# A minibinder against a Bacillaceae methyltransferase-type DNA-binding domain

The target is a Bacillaceae protein containing a methylated-DNA-[protein]-cysteine S-methyltransferase DNA-binding domain, and the binder is a 71-residue miniprotein. Nothing here has been measured at the bench: the structures and all effects on binding are a model's predictions.

Target sequence: MTQDFKQQVIQIVTSIPSGEWISYGDVAVLAGRPRAARAVSSILKREGDALPWHRVVAKGGRISIKEPELRRIQIQKLESEGLVISRSGAIM

Starting binder: DPSKIPTPIPVPIPIGGGKYPVVWVPLTLDKFKKAIEEFKKKVKKDDETQREALKFLERLYEKYKERRRRQ

The predicted pose of the binder on its target:
């Protein structure tokens, strides 16, 4: 079960087009475990740059990563794909 | 008309074996709304995954509707 969920998360995140985003919670819903948003975050952290992790954000388009360098990288990647990030850290 | 511009919509595809790969399908807002209404008719009230999928699609529709209004 955990392996099937992990593979589904990987497929979903890999499928997100440039210029689009999905929340951690919504990836969990699409992967069949609606309450597993933290598990999505853990999977993305472990997989790293093998996945377009920057296209997964918090509810409402909020950039929730607290580590300053990773937060900056996520914002830069999203902006390079045509998204606008507010001063409060939300995709507009 | 913004409702006529196709937007990529993530659609889970049942392929068997408990696997639901997601495909992003370009749909207009009008077609997306109609697809949500059809899915809503089929949702089993005692299936948490289906109820949450409906909520997700409704949130997604509002996101794209609002994005189009800003443009």
């Amino acid at each position: 079960m955990t392996q099937d969920f992990k593979q589904q998360v990987i497929q979903i995140v890999t499928s997100i087009p440039s210029g689009e985003w999905i929340s951690y919670g919504d990836v969990a819903v699409l992967a069949g475990r609606p309450r597993a948003a933290r598990a999505v975050s853990s999977i993305l952290k472990r997989e790293g740059d093998a996945l377009p992790w920057h296209r997964v954000v918090a509810k409402g388009g909020r950039i929730s990563i607290k580590e300053p360098e990773l937060r900056r990288i996520q914002i830069q990647k999203l902006e390079s794909e045509g998204l606008v990030i507010s001063r409060s850290g939300a995709i507009m | 008309d913004p409702s006529k511009i196709p937007t990529p919509i993530p659609v889970p595809i049942p392929i068997g074996g408990g696997k639901y790969p997601v495909v992003w399908v370009p749909l207009t807002l009008d077609k997306f709304k109609k697809a949500i209404e059809e899915f809503k008719k089929k949702v089993k009230k005692d299936d948490e995954t289906q109820r949450e999928a409906l909520k997700f699609l409704e949130r997604l529709y509002e996101k794209y509707k609002e994005r189009r209004r800003r443009q």

The site combines helical surface, including target Q8, Q11, I12, S15, D26, V29 and L30, with loops carrying I16 to I22 and G32 to R35. The binder meets it with two strands and its second helix. The second strand makes backbone hydrogen bonds to target Q8 and Q11, while the helix runs from target R35 past D26 to E20 and W21. Each candidate is made from the best design so far, the incumbent, and compared with it.

## The strands and the surface around target S15

The first candidate combines W24->L with E52->R and ranks worse than the starting design. Binder W24, on the second strand, hydrogen-bonds to the side chain and backbone of target S15 and lies against I16, P17, E20 and I22. Binder E52, on the helix, rests on target V29 and P34. The variant cannot be placed reliably, so its contacts are unknown and neither edit can be singled out.

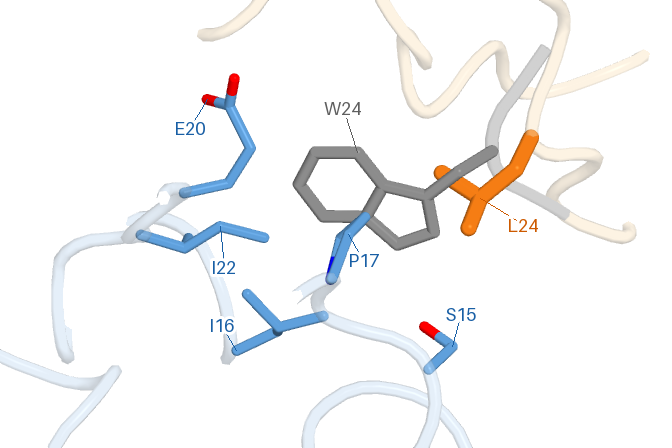
W24->L laid onto the incumbent's pose, with the old side chain gray, the new one orange, and target S15, I16, P17, E20 and I22 blue. Dashes in these pictures mark polar contacts in a single prediction; a bond that most other predictions lack is treated as absent in the text.

Made alone, W24->L also ranks worse. The pose is again uncertain, but this edit is evidently enough to do harm. Leucine is smaller than tryptophan and has no side-chain donor, so it probably gives up both surface coverage and hydrogen bonding at target S15.

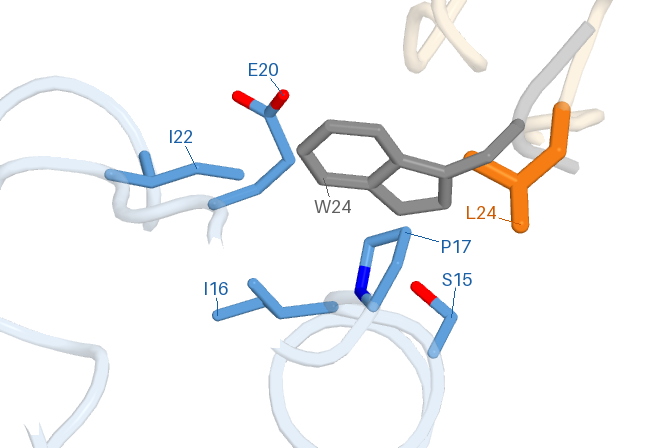
W24->L alone, superposed on the incumbent's pose beside target S15, I16, P17, E20 and I22.

Pairing P10->I with P21->I gives a worse rank, and the starting design stays. Binder P10, on the first strand, only grazes target L30, and binder P21, on the second, only grazes target Q8 and Q11. Such slight contacts do not explain the result, and the variant has no dependable pose. Proline restricts the backbone, so a change in strand shape is one possibility.

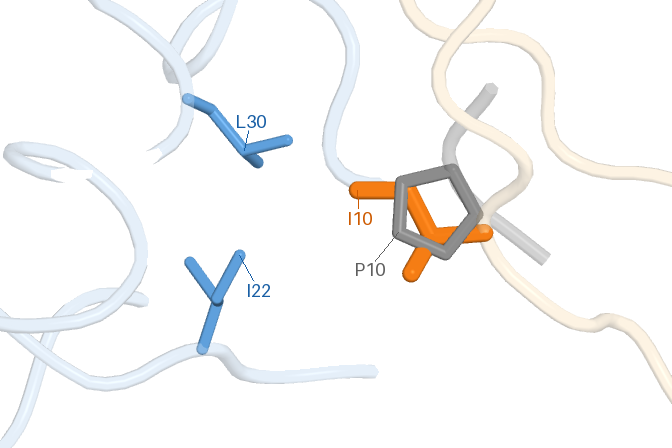
P10->I with target I22 and L30.

## The helix beside target E20 and W21

With K63->R, the candidate ranks far better and becomes the incumbent. Lysine and arginine at this helix position both lie against target W21 and hydrogen-bond to its backbone. Arginine's flat guanidinium group may suit the indole ring better while offering more ways to donate a hydrogen bond. Toward the other end of the helix, binder E48 gains contact with target P34 and binder T49 with target G32, suggesting that the whole helix seats better.

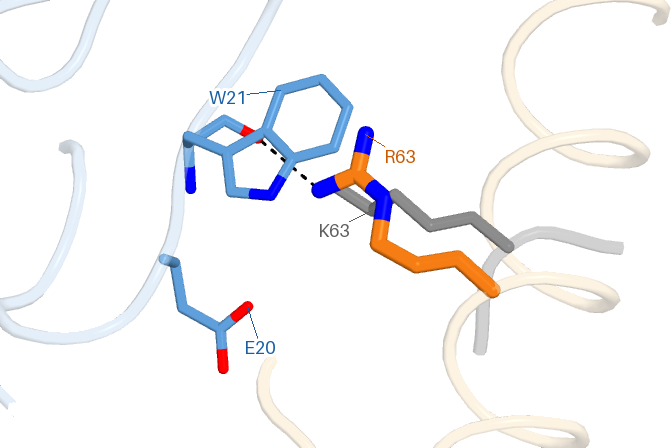
K63->R next to target E20 and W21.

R63->N ranks far worse than this new incumbent. Asparagine, probably too short to reach target W21, holds no lasting contact, and the salt bridge from binder R67 to target E20 goes too. A new hydrogen bond from binder T49 to the backbone of target G32 does not compensate.

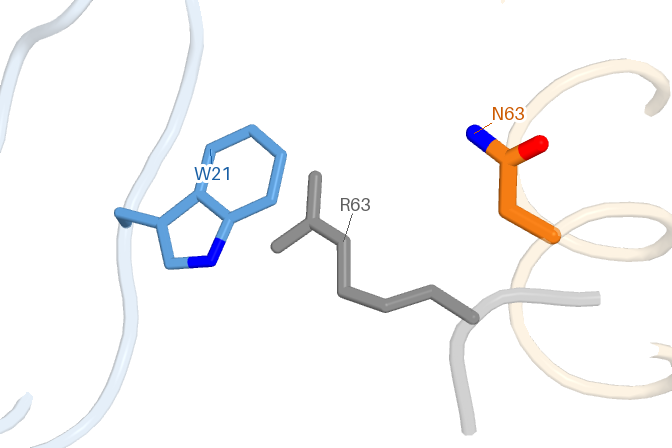
R63->N shown with target W21.

The combination of R63->L and R67->E likewise ranks far worse. It removes the arginines that engage target W21 and E20, and no trustworthy pose emerges. Leucine's side chain cannot hydrogen-bond, and glutamate would be expected to repel target E20, but the two effects are not separated here.

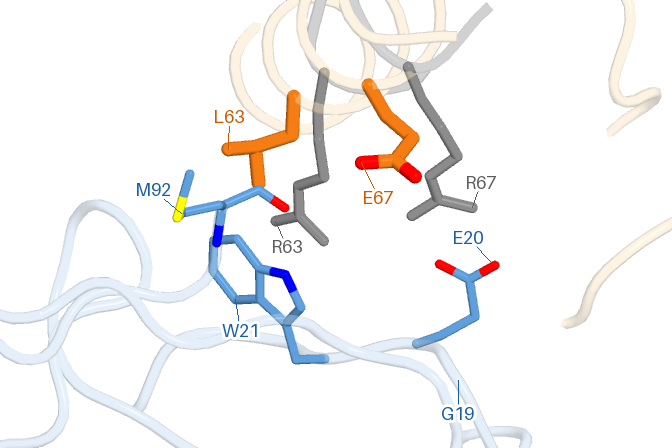
R63->L and R67->E overlaid on the incumbent's pose, with target G19, E20, W21 and M92.

## The second strand and the helix near target V29

A candidate carrying W24->Q, E52->V and R63->W ranks far worse. The old side chains engage three separate patches of the target: around S15, at V29 and P34, and at W21. With all three altered and the binder's placement uncertain, little can be learned about any single replacement.

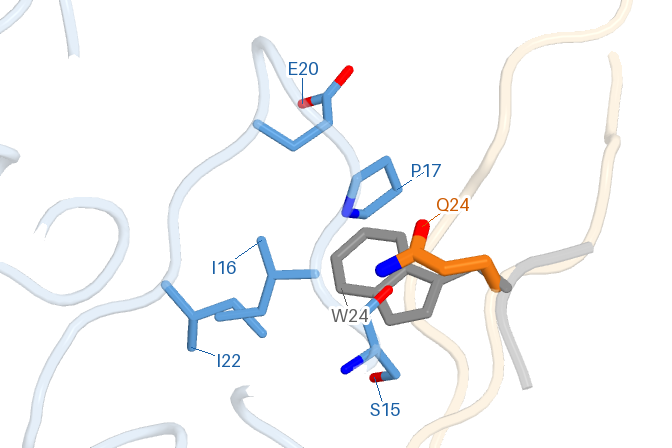
W24->Q laid onto the incumbent's pose among target S15, I16, P17, E20 and I22.

Together, Y20->S, W24->F and T49->S rank worse. Binder S20 keeps the backbone hydrogen bond to target Q8. Binder S49 still touches target P34 and trades packing against G32 for a hydrogen bond to its backbone, while binder P10 picks up target P17. The largest contact change is at binder F24, which keeps touching target S15 and I22 but loses I16, P17, E20 and the hydrogen bonds. That makes it the likeliest cause, though it is not isolated.

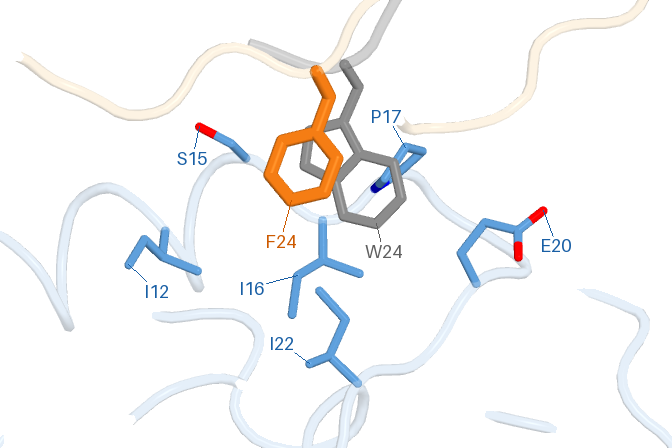
W24->F with target I12, S15, I16, P17, E20 and I22.

P21->F with A53->I ranks better, and both edits are carried forward. On the second strand, binder F21 settles against target Q11, which proline only skimmed. On the helix, binder I53 meets target V29, which alanine hardly reached. Each larger hydrophobic side chain seems to fill spare room at the interface, and either or both could account for the gain.

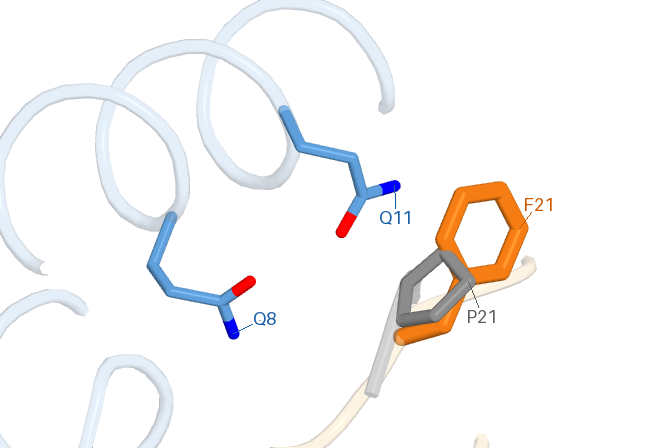
P21->F beside target Q8 and Q11.

When E52->R is combined with R68->A, the design ranks far worse. Binder R52 fails to hold the contacts that glutamate made with target V29 and P34, the binder shifts, and its I53 comes away from target V29. Binder position 68 has no persistent contact before or after. Suspicion therefore falls on R52, whose length or positive charge may fit poorly near target R35.

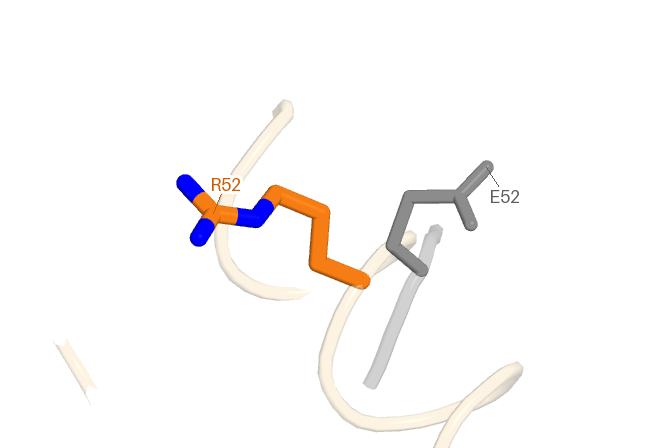
E52->R with the old binder laid onto the new pose, and no target residue near enough to draw.

The single edit W24->Y ranks worse. Tyrosine still lies against target S15, I16 and P17, but loses E20, I22 and the hydrogen bonds to S15. An aromatic ring with a donor is apparently not enough: the site seems to favor the breadth of the indole and the particular position of its NH.

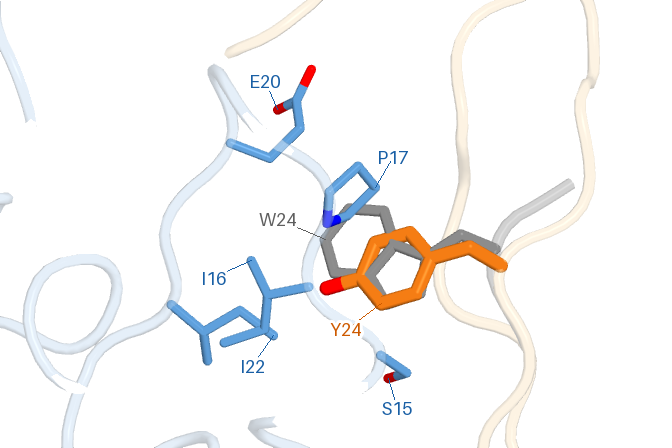
W24->Y among target S15, I16, P17, E20 and I22.

Three helix edits, E48->I, I53->F and F56->W, produce a candidate that ranks far worse. Binder I48 loses glutamate's salt bridge to target R35 and its contact with P34. Binder F53 touches target L30 instead of V29, and binder W56 keeps target I22, D26 and L30 while adding a hydrogen bond to D26.

Elsewhere, binder P12 leaves target L30, binder E52 leaves target P34, and binder R63 loses its hydrogen bond to target W21. The missing charge, the bulkier rings or both may unseat the helix, at a cost that the added hydrogen bond does not repay.

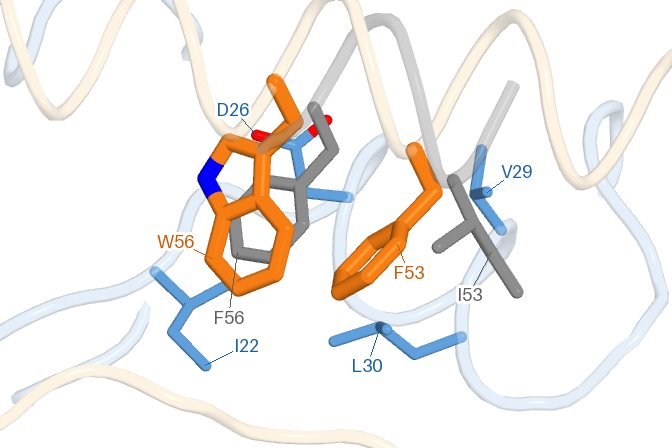
F56->W and I53->F with target I22, D26, V29 and L30.

## The flanks at target Q8 and E20

The set Y20->T, F21->L and R63->L ranks worse. On the strand, binder T20 retains the backbone hydrogen bond to target Q8, and binder L21 still meets target Q11. On the helix, binder L63 touches target W21 but lacks arginine's hydrogen bond, and binder Y64 no longer packs against target E20. The contacts point to position 63, without clearing the strand edits.

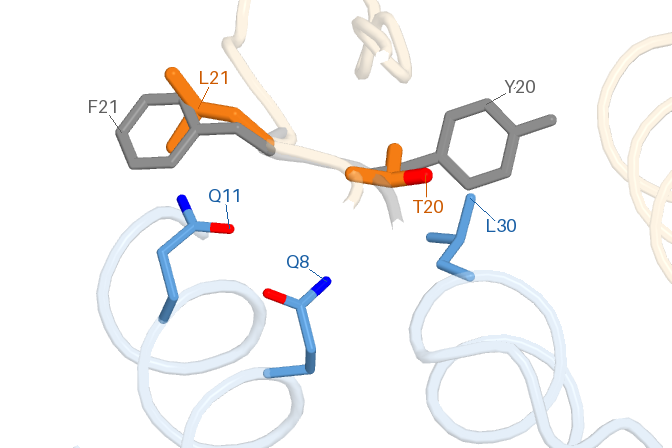
Y20->T and F21->L with target Q8, Q11 and L30.

A worse rank also follows from P12->A with R67->H. Binder P12 sits against target L30, whereas alanine scarcely reaches it. Binder H67, shorter than arginine and mostly uncharged, loses the salt bridge to target E20 and merely brushes M92. Either loss could matter, and a contact gained between binder P8 and target E20 does not offset them.

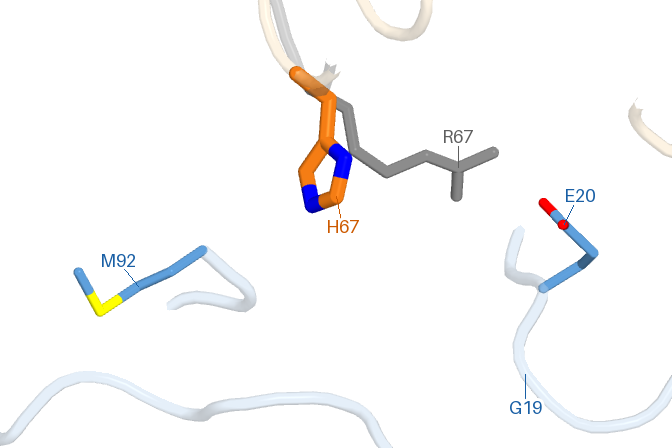
R67->H near target G19, E20 and M92.

## The loops at target P34 and W21

I9->V, T49->V and R68->A together rank better, and all three enter the incumbent. Binder positions 9 and 68 make no sustained target contact in either form. Binder T49 only brushes target V29, G32 and P34 in the preceding incumbent, while valine rests against G32 and P34. Exchanging a hydroxyl for a methyl plausibly suits this nonpolar patch, although the other edits may contribute indirectly. Finding R68->A in an improved design also strengthens the earlier case against E52->R.

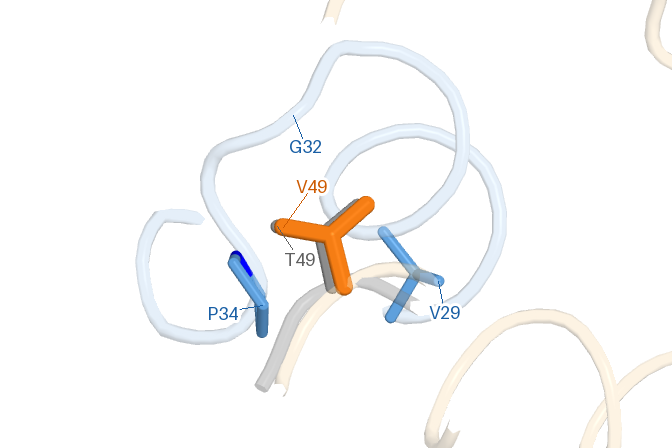
T49->V beside target V29, G32 and P34.

E52->Q leaves the rank about the same, so the incumbent keeps its glutamate. Glutamine lies against target V29 and P34 just as glutamate does. This suggests that the position depends more on side-chain size and shape than on negative charge.

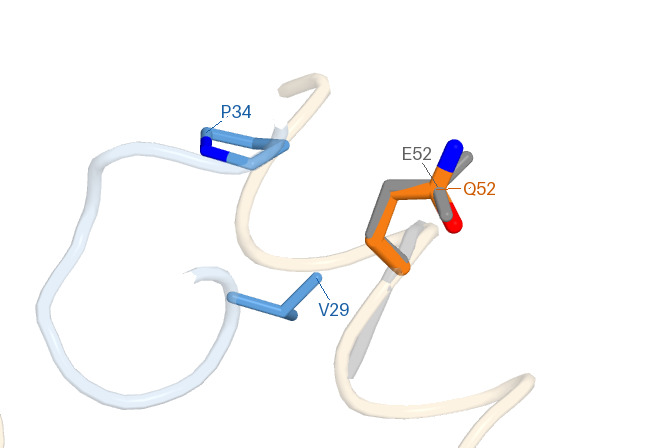
E52->Q with target V29 and P34.

With W24->L and R63->E, the candidate ranks far worse. It replaces the indole bonded to target S15 and the arginine bonded to target W21, and cannot be positioned with any certainty. W24->L has already done harm alone, and a glutamate near target E20 may add repulsion.

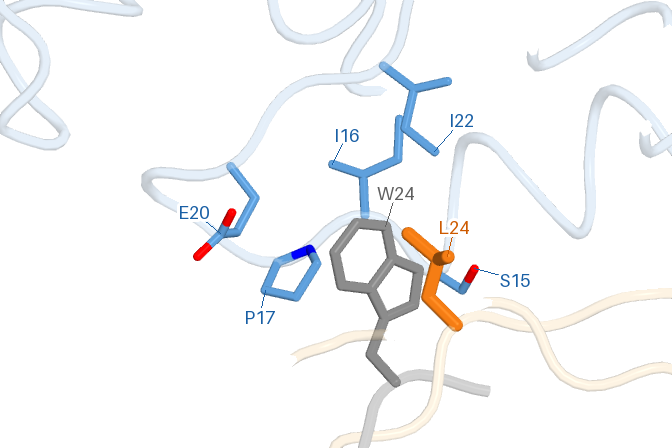
W24->L with target S15, I16, P17, E20 and I22.

## The whole interface

The best design is the incumbent carrying I9->V, P21->F, T49->V, A53->I, K63->R and R68->A. It ranks far better than the start, and its interface is predicted with confidence.

Final binder: DPSKIPTPVPVPIPIGGGKYFVVWVPLTLDKFKKAIEEFKKKVKKDDEVQREILKFLERLYERYKERARRQ

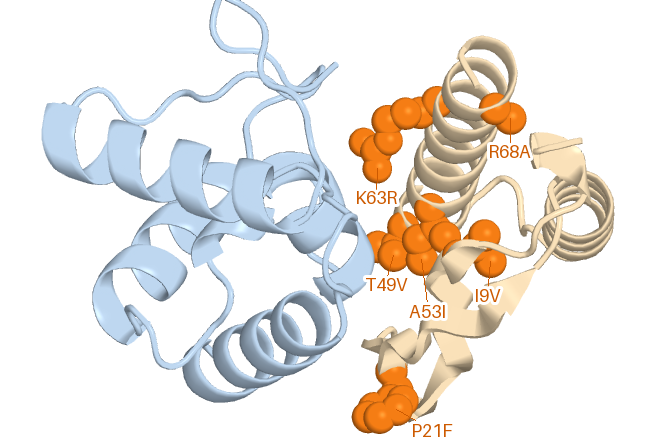
The final complex, with the target pale blue, the binder pale orange and the side chains that differ from the start as orange spheres.

The predictions most clearly favor tryptophan at binder position 24, hydrogen-bonded to target S15 and covering the adjacent loop, and arginine at binder position 63, against target W21. Around these, the favored design matches the target's charges, with binder R67 at target E20, binder R59 at target D26 and binder E48 at target R35. Binder Y64 adds a hydrogen bond to target E20, and binder Y20 and V22 make backbone hydrogen bonds to target Q8 and Q11. None of these supporting residues is edited alone, so their individual weight is uncertain.

Over the target's nonpolar surface at V29, L30, G32 and P34, the predictions favor binder P12, V49, I53 and F56, with glutamate or glutamine at 52, and they favor binder F21 against target Q11. The support for these hydrophobic choices comes from grouped edits. The changes to avoid are smaller side chains at binder position 24, a short or uncharged one at 63 and, less certainly, acidic residues near target E20, arginine at binder 52, and bulkier rings at 53 and 56 combined with loss of the glutamate at 48.